Design review of a minibinder against a flavodoxin-like fold protein

The surface covered by the binder lay on a flavodoxin-like fold domain-containing protein, where the ends of several strands meet the neighbouring loops and helices. It offered a mixture of aromatic and aliphatic side chains, charged groups and exposed backbone. No experiments were involved, so every structure and every effect on binding described here is a computational prediction.

Target sequence: MRTLVIVAHPDIEKSRINKRWIEELEKYSDEITVHELYKVAPNWEFNIEEEQKLLVEHDRYIFQFPLYWYSSPPLLKKWFDDVLTYGFAYGSKGDKVKGKEFGLAISIGGLEKDYKDSGITMDELTKPFHATCLYTGMEFIPSFYLYGAEYKLSDEAINKSAPEYVQYVMNKKYSNI

Starting binder, a 63-residue design with three helices: MEQTFLEASARLLEMIRQGKSTVEQLSAQLDKVERQAPFATEEERRRYRAELAALRAENAALI

Here is the predicted structure of the unmutated complex.
């Protein structure tokens, strides 16, 4: 199984979580391709054919990003709009991502309780990605979250998350949604 | 209750400034703050919320 980790972070060098996650993923380069959108498209223009080739070549897609205003950084939205085209990801003969696994890896400023019983849930916030999977035939797998970035987590907590994240990215069994 | 609102909120804010806590430790301390909030004055709650918001805004780049 080959996994494509698509990272959308506008300033990875300032991120304590996303930077550390990438560093750990790079230890498994035979199984994991790390693709940083803000680095490959600094002018916000994608080579759509090359992006689509990456998708065809991998079995699983993990989208890694910080939660910004209940959503992703904007270049990820543009990537979806540009790359998941008619005749490729949907529509007549658009079966090129059908059956591929689709996961989210999100770093979150707030604490987990902010997204549980008394507020907007992460399930609600990720519905647009789930809907994208339903429409394209991708399999939406469970998400991976790390909370508390704005509360300034310890280095130990962040370092502990890194091998857990690799286990998530490389896990061979998931329940379908 | 073991901590007053002032004690619990001051502890949480200090934990954030130090940056040495796990998610579990932060969540547990926030629970203590919330359990004490009904026994605090409105001024005490308002001051805490403002201080917390300022610290979180400072840390937003770390996400």
């Amino acid at each position: 199984m080959r996994t494509l980790v698509i990272v959308a972070h506008p300033d990875i060098e300032k991120s304590r979580i996303n930077k550390r996650w990438i560093e750990e993923l790079e230890k498994y380069s035979d199984e994991i391709t790390v693709h940083e959108l803000y680095k490959v498209a600094p002018n916000w223009e994608f080579n759509i054919e090359e992006e689509q080739k990456l998708l065809v070549e991998h079995d699983r897609y993990i989208f890694q990003f910080p939660l910004y205003w209940y959503s992703s950084p904007p270049l990820l939205k543009k990537w979806f709009d540009d790359v998941l085209t008619y005749g490729f990801a949907y529509g007549s003969k658009g079966d090129k991502v059908k059956g591929k696994e689709f996961g989210l890896a999100i770093s979150i400023g707030g604490l987990e309780k902010d997204y549980k019983d008394s507020g907007i849930t992460m399930d609600e916030l990720t519905k647009p990605f789930h809907a994208t999977c339903l429409y394209t035939g991708m399999e939406f797998i469970p998400s991976f979250y790390l909370y508390g970035a704005e509360y300034k987590l310890s280095d130990e907590a962040i370092n502990k998350s890194a091998p857990e994240y690799v286990q998530y990215v490389m896990n061979k069994k998931y329940s379908n949604i | 209750m073991e901590q007053t609102f002032l004690e619990a909120s001051a502890r949480l804010l200090e934990m954030i400034r130090q940056g040495k806590s796990t998610v579990e430790q932060l969540s547990a301390q926030l629970d203590k703050v919330e359990r004490q909030a009904p026994f605090a004055t409105e001024e005490e709650r308002r001051r805490y919320r403002a201080e917390l918001a300022a610290l979180r805004a400072e840390n937003a780049a770390l996400i």

At the start, the binder's Ile16, Leu26 and Leu52 lay against the target's Tyr151, while its second helix passed the target's Leu111 and Lys113. Its third helix ran alongside the target's Glu150 and delivered the C-terminus to a site beside the target's Ser15 and Ser107. Each variant was built on, and compared with, the best design up to that point, called the template. All changes were to the binder.

The first variant combined G19Y, S21I and V23W. In the loop after the first helix, Gly19 grazed the target's Lys152, Leu153 and Ser154, and Ser21 formed a backbone-to-backbone hydrogen bond with Ser154. Val23, in the second helix, rested on the target's Tyr147 and Leu153. The trio was expected to reduce affinity sharply, and no reliable complex was modelled. The added bulk may have crowded this corner, but no one change could be blamed.

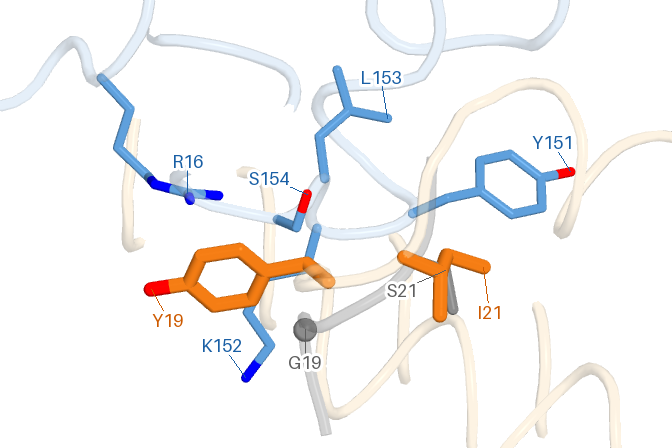
G19Y and S21I near the target's Lys152, Leu153 and Ser154, with old side chains in gray, new ones in orange and target residues in blue. These views use one predicted model apiece and draw its polar contacts as dashes; the text goes by what most predictions agree on, which may be fewer bonds.

Next came G19R, E34A and I63A. Besides the loop glycine, these replaced Glu34, salt-bridged from the second helix to the target's Lys113, and the terminal Ile63, which nestled among the target's Pro66, Ser107, Gly109, Ala149 and Glu150 and hydrogen-bonded to Ser15 through its backbone. A large reduction in affinity was expected, again without a dependable pose. Lost charge pairing, lost packing and an altered loop were all possible causes.

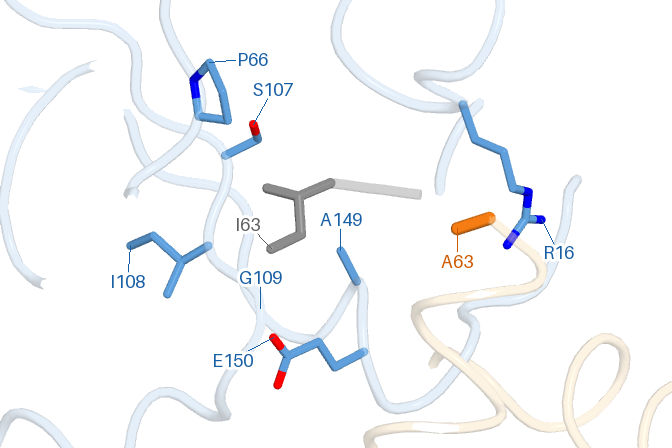
I63A beside the target's Pro66, Ser107, Gly109 and Ala149.

I63S, on its own, exchanged that well-packed terminal isoleucine for a small polar residue. It was expected to reduce affinity greatly, and the binder could not be placed with confidence. In this template, the hydrophobic side chain apparently helped to hold the end of the binder down.

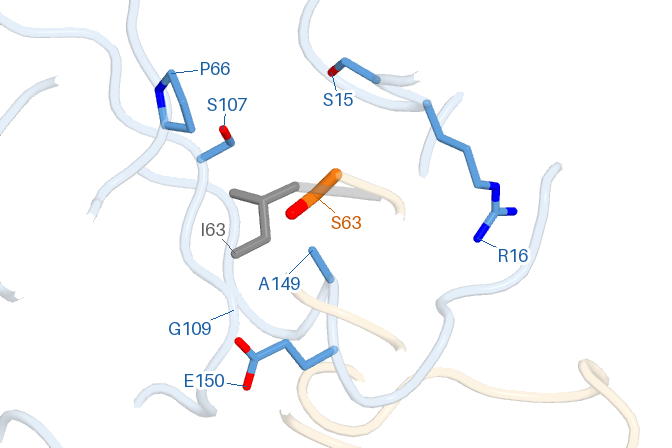
I63S among the target's Ser15, Pro66, Ser107 and Ala149.

V23L, D31E and A60V were tried together. Val23 sat on the target's Tyr147 and Leu153, Asp31 in the second helix paired with the target's Lys113, and Ala60 in the third brushed the target's Glu150. Conservative as they looked, these changes were expected to reduce affinity steeply. With no trustworthy pose to inspect, the cause remained unknown.

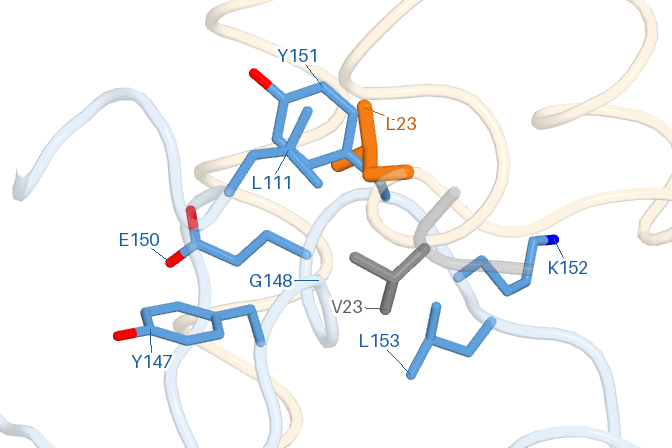
V23L near the target's Leu111, Tyr147 and Leu153.

K20Q removed the charge from a loop lysine that had only glancing contact with the target's Lys152 and Ser154. The expected result was a large reduction in affinity, with no convincing binding mode. So light a contact did not explain so large an effect.

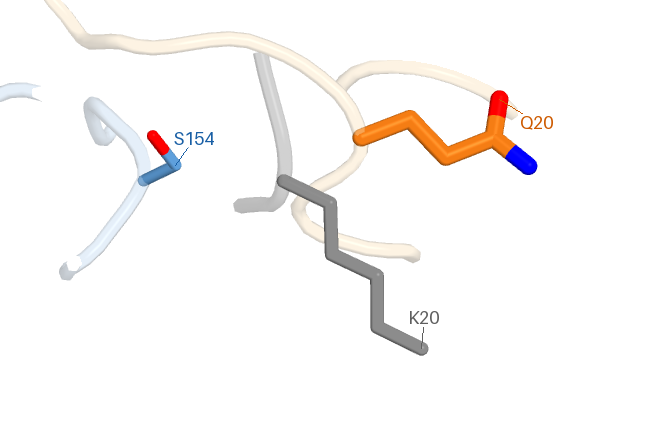
K20Q next to the target's Ser154.

G19R was then made alone, at the glycine skirting the target's Lys152 to Ser154. It too was expected to reduce affinity severely and gave no reliable pose, so it could have been enough to account for the earlier combination containing it. Glycine permits backbone angles that other residues strain to adopt, and this loop may have depended on them.

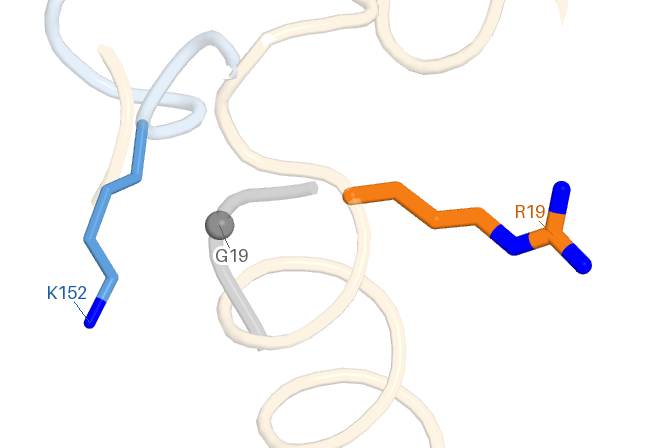
G19R next to the target's Lys152.

Another variant carried S27T, D31R and N59S. Ser27 in the second helix scarcely reached the target's Leu111, Asp31 was salt-bridged to the target's Lys113, and Asn59 in the third helix lay on the target's Glu150 and hydrogen-bonded to its backbone. Together they were expected to reduce affinity substantially. Thr27 and Arg31 both leaned on Lys113, but the salt bridge was gone. Ser59 touched Glu150 without the hydrogen bond, and the binder's Ile63 lost contact with that glutamate. Trading specific polar interactions for mere contact was the likely cost.

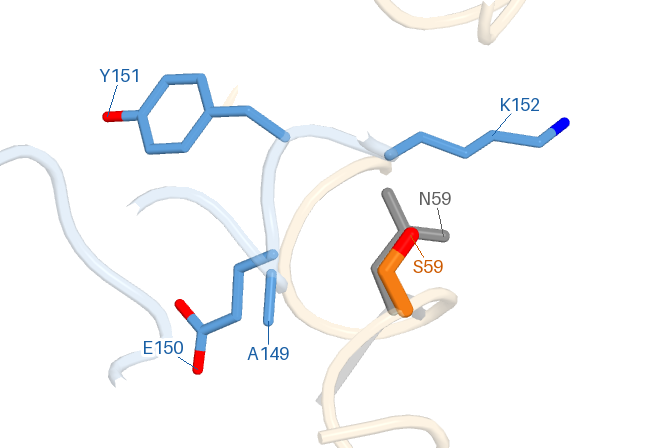
N59S beside the target's Ala149, Glu150, Tyr151 and Lys152.

S21P, R56A and N59D altered the serine bonded to the backbone of the target's Ser154, the asparagine bonded to the target's Glu150, and Arg56 in the third helix, which lay across Glu150 and Tyr151 and formed a salt bridge with the former. Affinity was expected to be much reduced, and no credible pose emerged. Proline lacks a backbone NH, alanine cannot pair with a charge, and aspartate could repel Glu150, so any of them may have contributed.

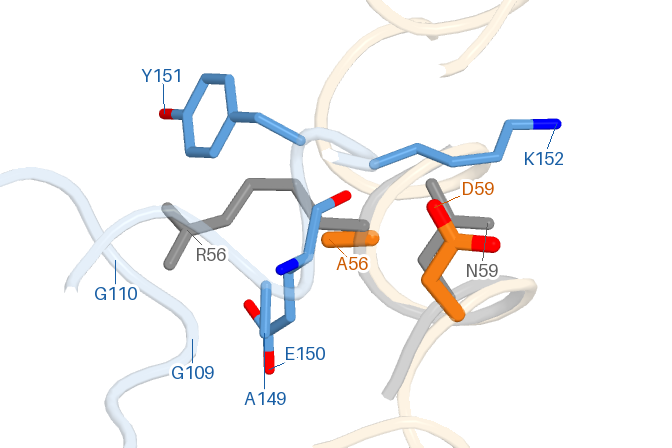
R56A and N59D near the target's Glu150, Tyr151 and Lys152.

R56E reversed the charge of that same arginine, the partner of the target's Glu150. This was expected to reduce affinity heavily, and the complex was not modelled with confidence. Replacing an attractive pair with neighbouring carboxylates was a plausible reason.

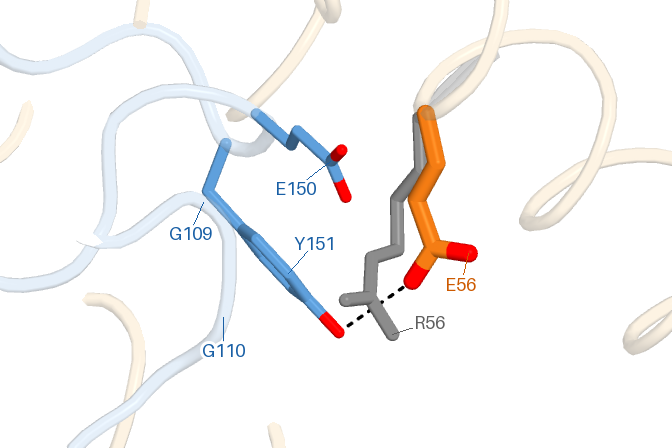
R56E near the target's Glu150 and Tyr151.

V23E put an acid in place of the valine resting on the target's Tyr147 and Leu153. The change was expected to enhance affinity, and the variant became the template. Glu23 still touched Tyr147 and now hydrogen-bonded to the backbone of the target's Glu112. That bond apparently outweighed the nearby negative charge of Glu112, the loss of the Leu153 contact, and the separation of the binder's Leu52 from the target's Tyr151.

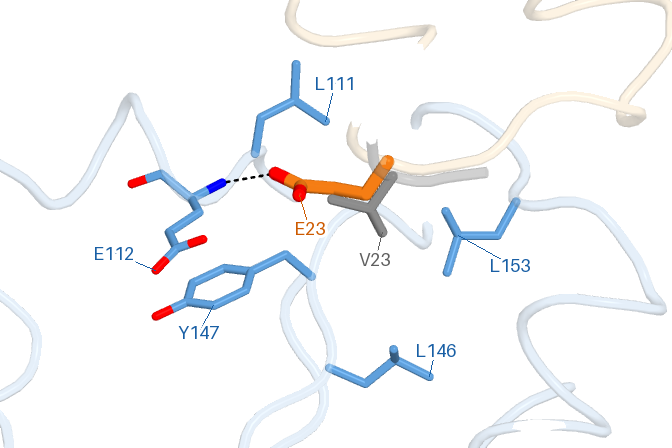
V23E among the target's Leu111, Glu112, Tyr147 and Leu153.

G19D introduced an acid at the loop glycine, which lightly touched the target's Lys152 through Asp155. A strong reduction in affinity was expected. Asp19 lay against Lys152, and the binder's Glu23 and Asn59 picked up contacts with the target's Leu111 and Lys152, respectively, but the binder's Arg17 lost its backbone hydrogen bond to Lys152. Since both charges had fared badly at position 19, loop geometry seemed a better explanation than electrostatics.

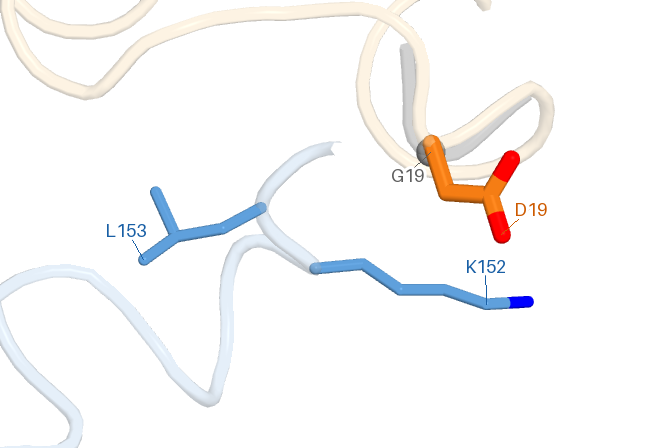
G19D beside the target's Lys152 and Leu153.

E23A, A60P and I63L followed. Glu23 held the backbone of the target's Glu112, Ala60 grazed the target's Glu150, and Ile63 filled the site by the target's Pro66 and Ala149, its backbone bonded to Ser15 and Asn18. The set was expected to reduce affinity greatly and yielded no dependable pose. Alanine could not keep the side-chain hydrogen bond, and proline may have distorted the third helix, though neither effect was isolated.

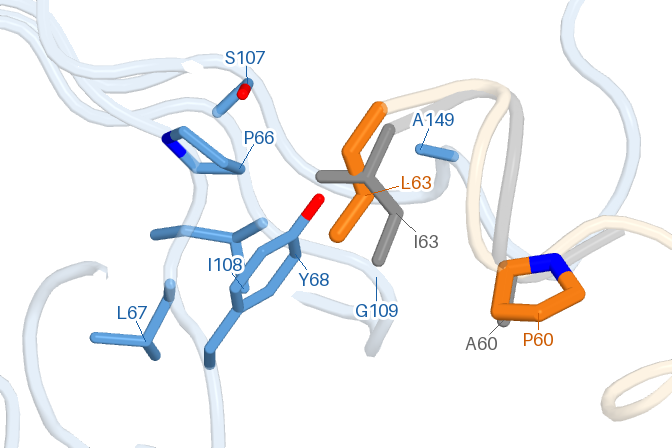
I63L and A60P near the target's Pro66, Tyr68, Ser107 and Ala149.

Q18K, L62D and I63S made up the next variant. Gln18 in the first helix had no persistent target contact, Leu62 at the end of the third lay on the target's Arg16 and bonded with it backbone to backbone, and Ile63 occupied the terminal site. This combination was expected to enhance affinity, and all three changes passed into the template.

Lys18 made no lasting contact either. Asp62 kept the earlier interactions and added a salt bridge to Arg16, a backbone bond to the target's Ile17 and contact with its Ala149. Ser63 hydrogen-bonded to the side chain and backbone of the target's Ser107, while its own backbone engaged the target's His9 and Ser15. Elsewhere, the binder's Glu23, Leu52 and Asn59 gained contacts with the target's Leu111, Tyr151 and Lys152, respectively. I63S alone had fared very badly on the starting design, so its effect seemed to depend on context. Asp62 may have secured the terminus enough for a polar network to replace hydrophobic packing, but no variant separated the contributions.

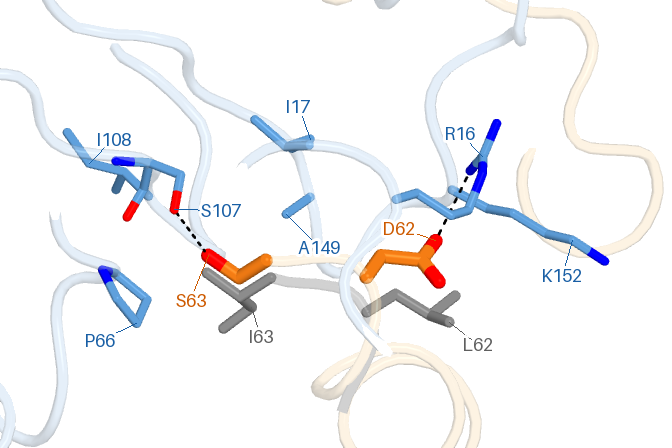
I63S and L62D among the target's Arg16, Ile17, Ser107 and Ala149.

S27L enlarged a second-helix serine that only skimmed the target's Leu111 and Lys113. It was expected to reduce affinity. Leu27 settled against both residues, but the binder's Glu23 and Leu30 lost their contacts with Leu111, suggesting that the larger side chain had displaced its neighbours.

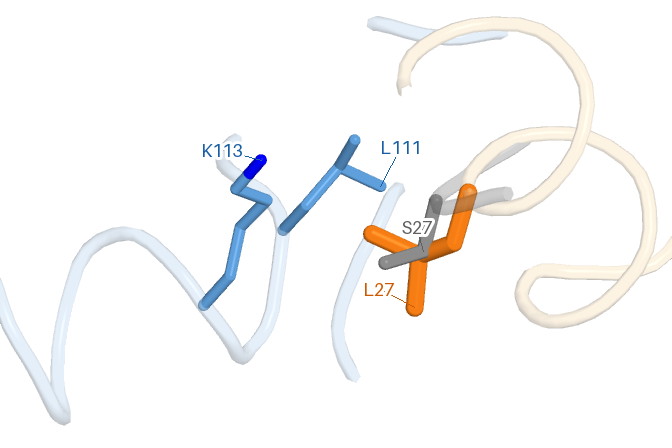
S27L beside the target's Leu111 and Lys113.

N59W placed an indole where asparagine had touched the target's Glu150 and Lys152 and bonded to the Glu150 backbone. The expectation was greatly reduced affinity. Trp59 touched the same residues without that bond, and the binder's Leu52 came away from the target's Tyr151. Extra surface was seemingly no substitute for a well-placed amide.

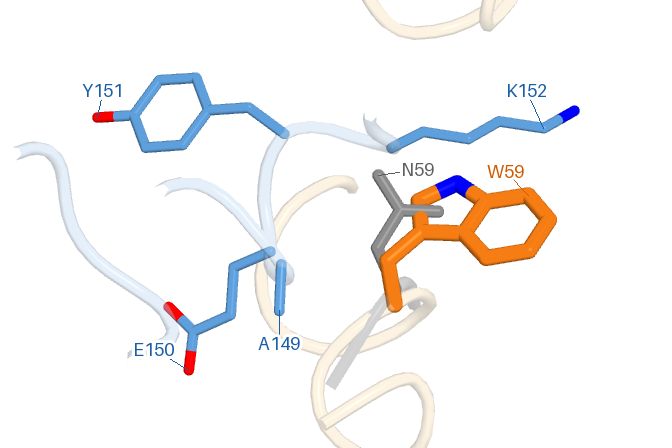
N59W beside the target's Glu150, Tyr151 and Lys152.

R11E reversed a charge in the first helix, at a residue with no sustained target contact. Affinity was expected to stay about the same, and the template kept its arginine. Glu11 likewise stayed clear of the target, which probably explained the indifference.

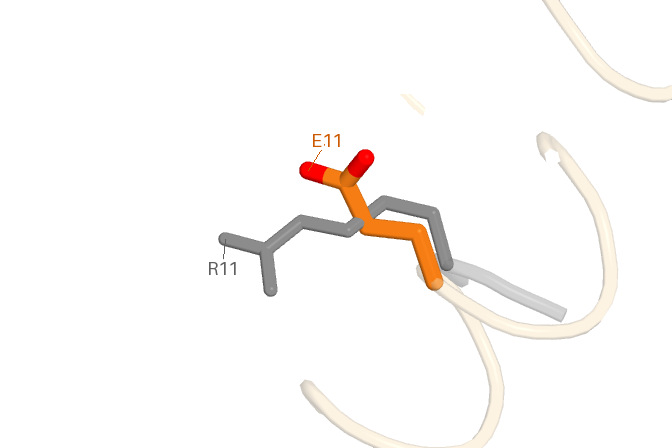
R11E, with no target residue close enough to be drawn.

R56G removed the side chain that spanned the target's Glu150 and Tyr151 and paired with the glutamate. This change was expected to reduce affinity by a wide margin. Gly56 hardly reached Glu150. The binder's Leu26 gained contact with the target's Leu111, but its Glu23 lost that contact and its Asp62 left the target's Ala149. As with R56E, losing the salt bridge was a likely cause, and glycine may also have loosened the helix.

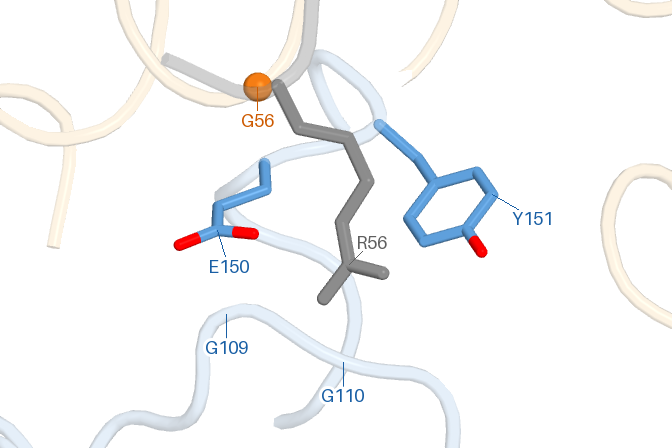
R56G near the target's Glu150 and Tyr151.

S21N, N59Y and A61S involved the serine bonded to the target's Ser154, the asparagine bonded to the target's Glu150, and a third-helix alanine at the fringe of the target's Lys14, Ser15 and Arg16. They were expected to reduce affinity. Asn21 preserved the backbone bond and Ser61 remained peripheral, whereas Tyr59 lay on Glu150 and the target's Lys152 with no hydrogen bond. The binder's Ala60 gained contact with Glu150, while its Leu52 and Asp62 lost the target's Tyr151 and Ala149. The resemblance to N59W pointed to the tyrosine, without proving it responsible.

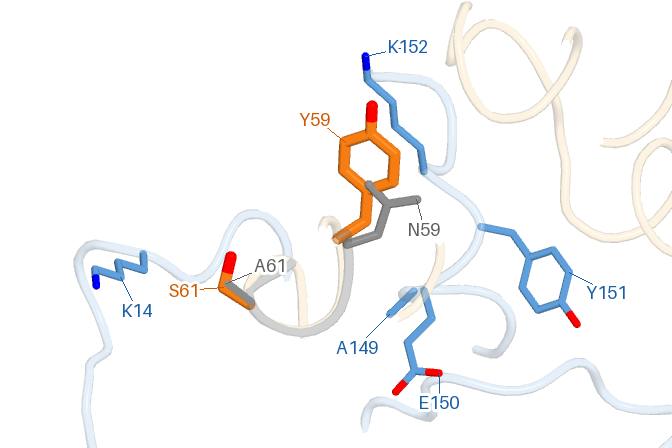
N59Y and A61S near the target's Lys14, Glu150 and Lys152.

L30V shortened a second-helix leucine that rested on the target's Leu111. Enhanced affinity was expected, and the change was kept. Val30 rested on the same residue, so the contacts did not explain the gain, although a more compact side chain may have fitted better.

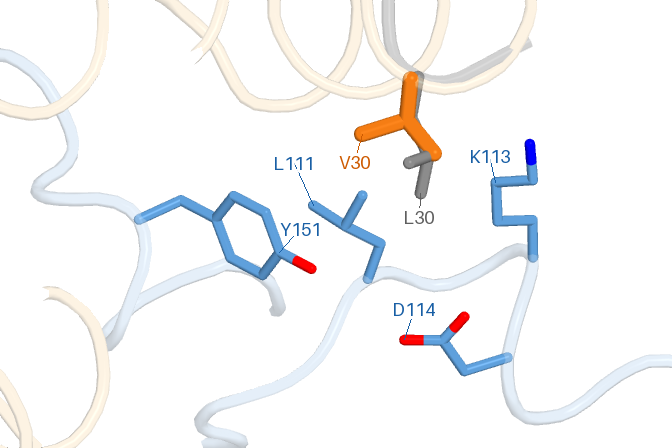
L30V near the target's Leu111, Lys113 and Tyr151.

That variant was the best design overall, carrying Q18K, V23E, L30V, L62D and I63S. Its interface was modelled with confidence, and its predicted affinity was far higher than that of the starting design.

Final binder: MEQTFLEASARLLEMIRKGKSTEEQLSAQVDKVERQAPFATEEERRRYRAELAALRAENAADS

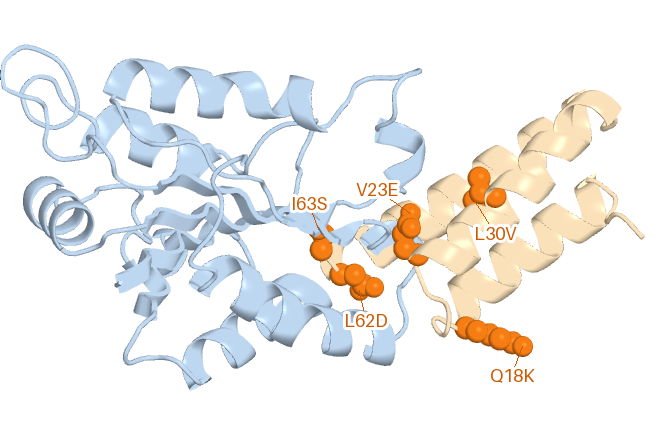
The whole final complex, with the target in pale blue, the binder in pale orange and the side chains that differ from the start as orange spheres.

The predictions favored a hydrophobic patch surrounded by well-placed polar groups. The binder's Ile16, Leu26 and Leu52 covered the target's Tyr151, though they were never varied, and a compact hydrophobe at position 30 suited the target's Leu111. The target's Glu150 was best served by arginine at 56 for its charge and asparagine at 59 for its backbone. Glutamate at 23 reached the backbone of the target's Glu112, and acids at 31 and 34 paired with the target's Lys113, although neither of those acids was changed alone. At the terminus, the predictions favored aspartate at 62 against the target's Arg16 together with serine at 63 against the target's Ser107.

They also favored keeping Gly19 and Lys20, between the binder's Arg17 and Ser21, whose backbones held the target's Lys152 and Ser154. The changes to avoid were a side chain at position 19, a bulky residue at 27 or 59, loss of the arginine at 56, and a small terminal residue introduced without accompanying changes.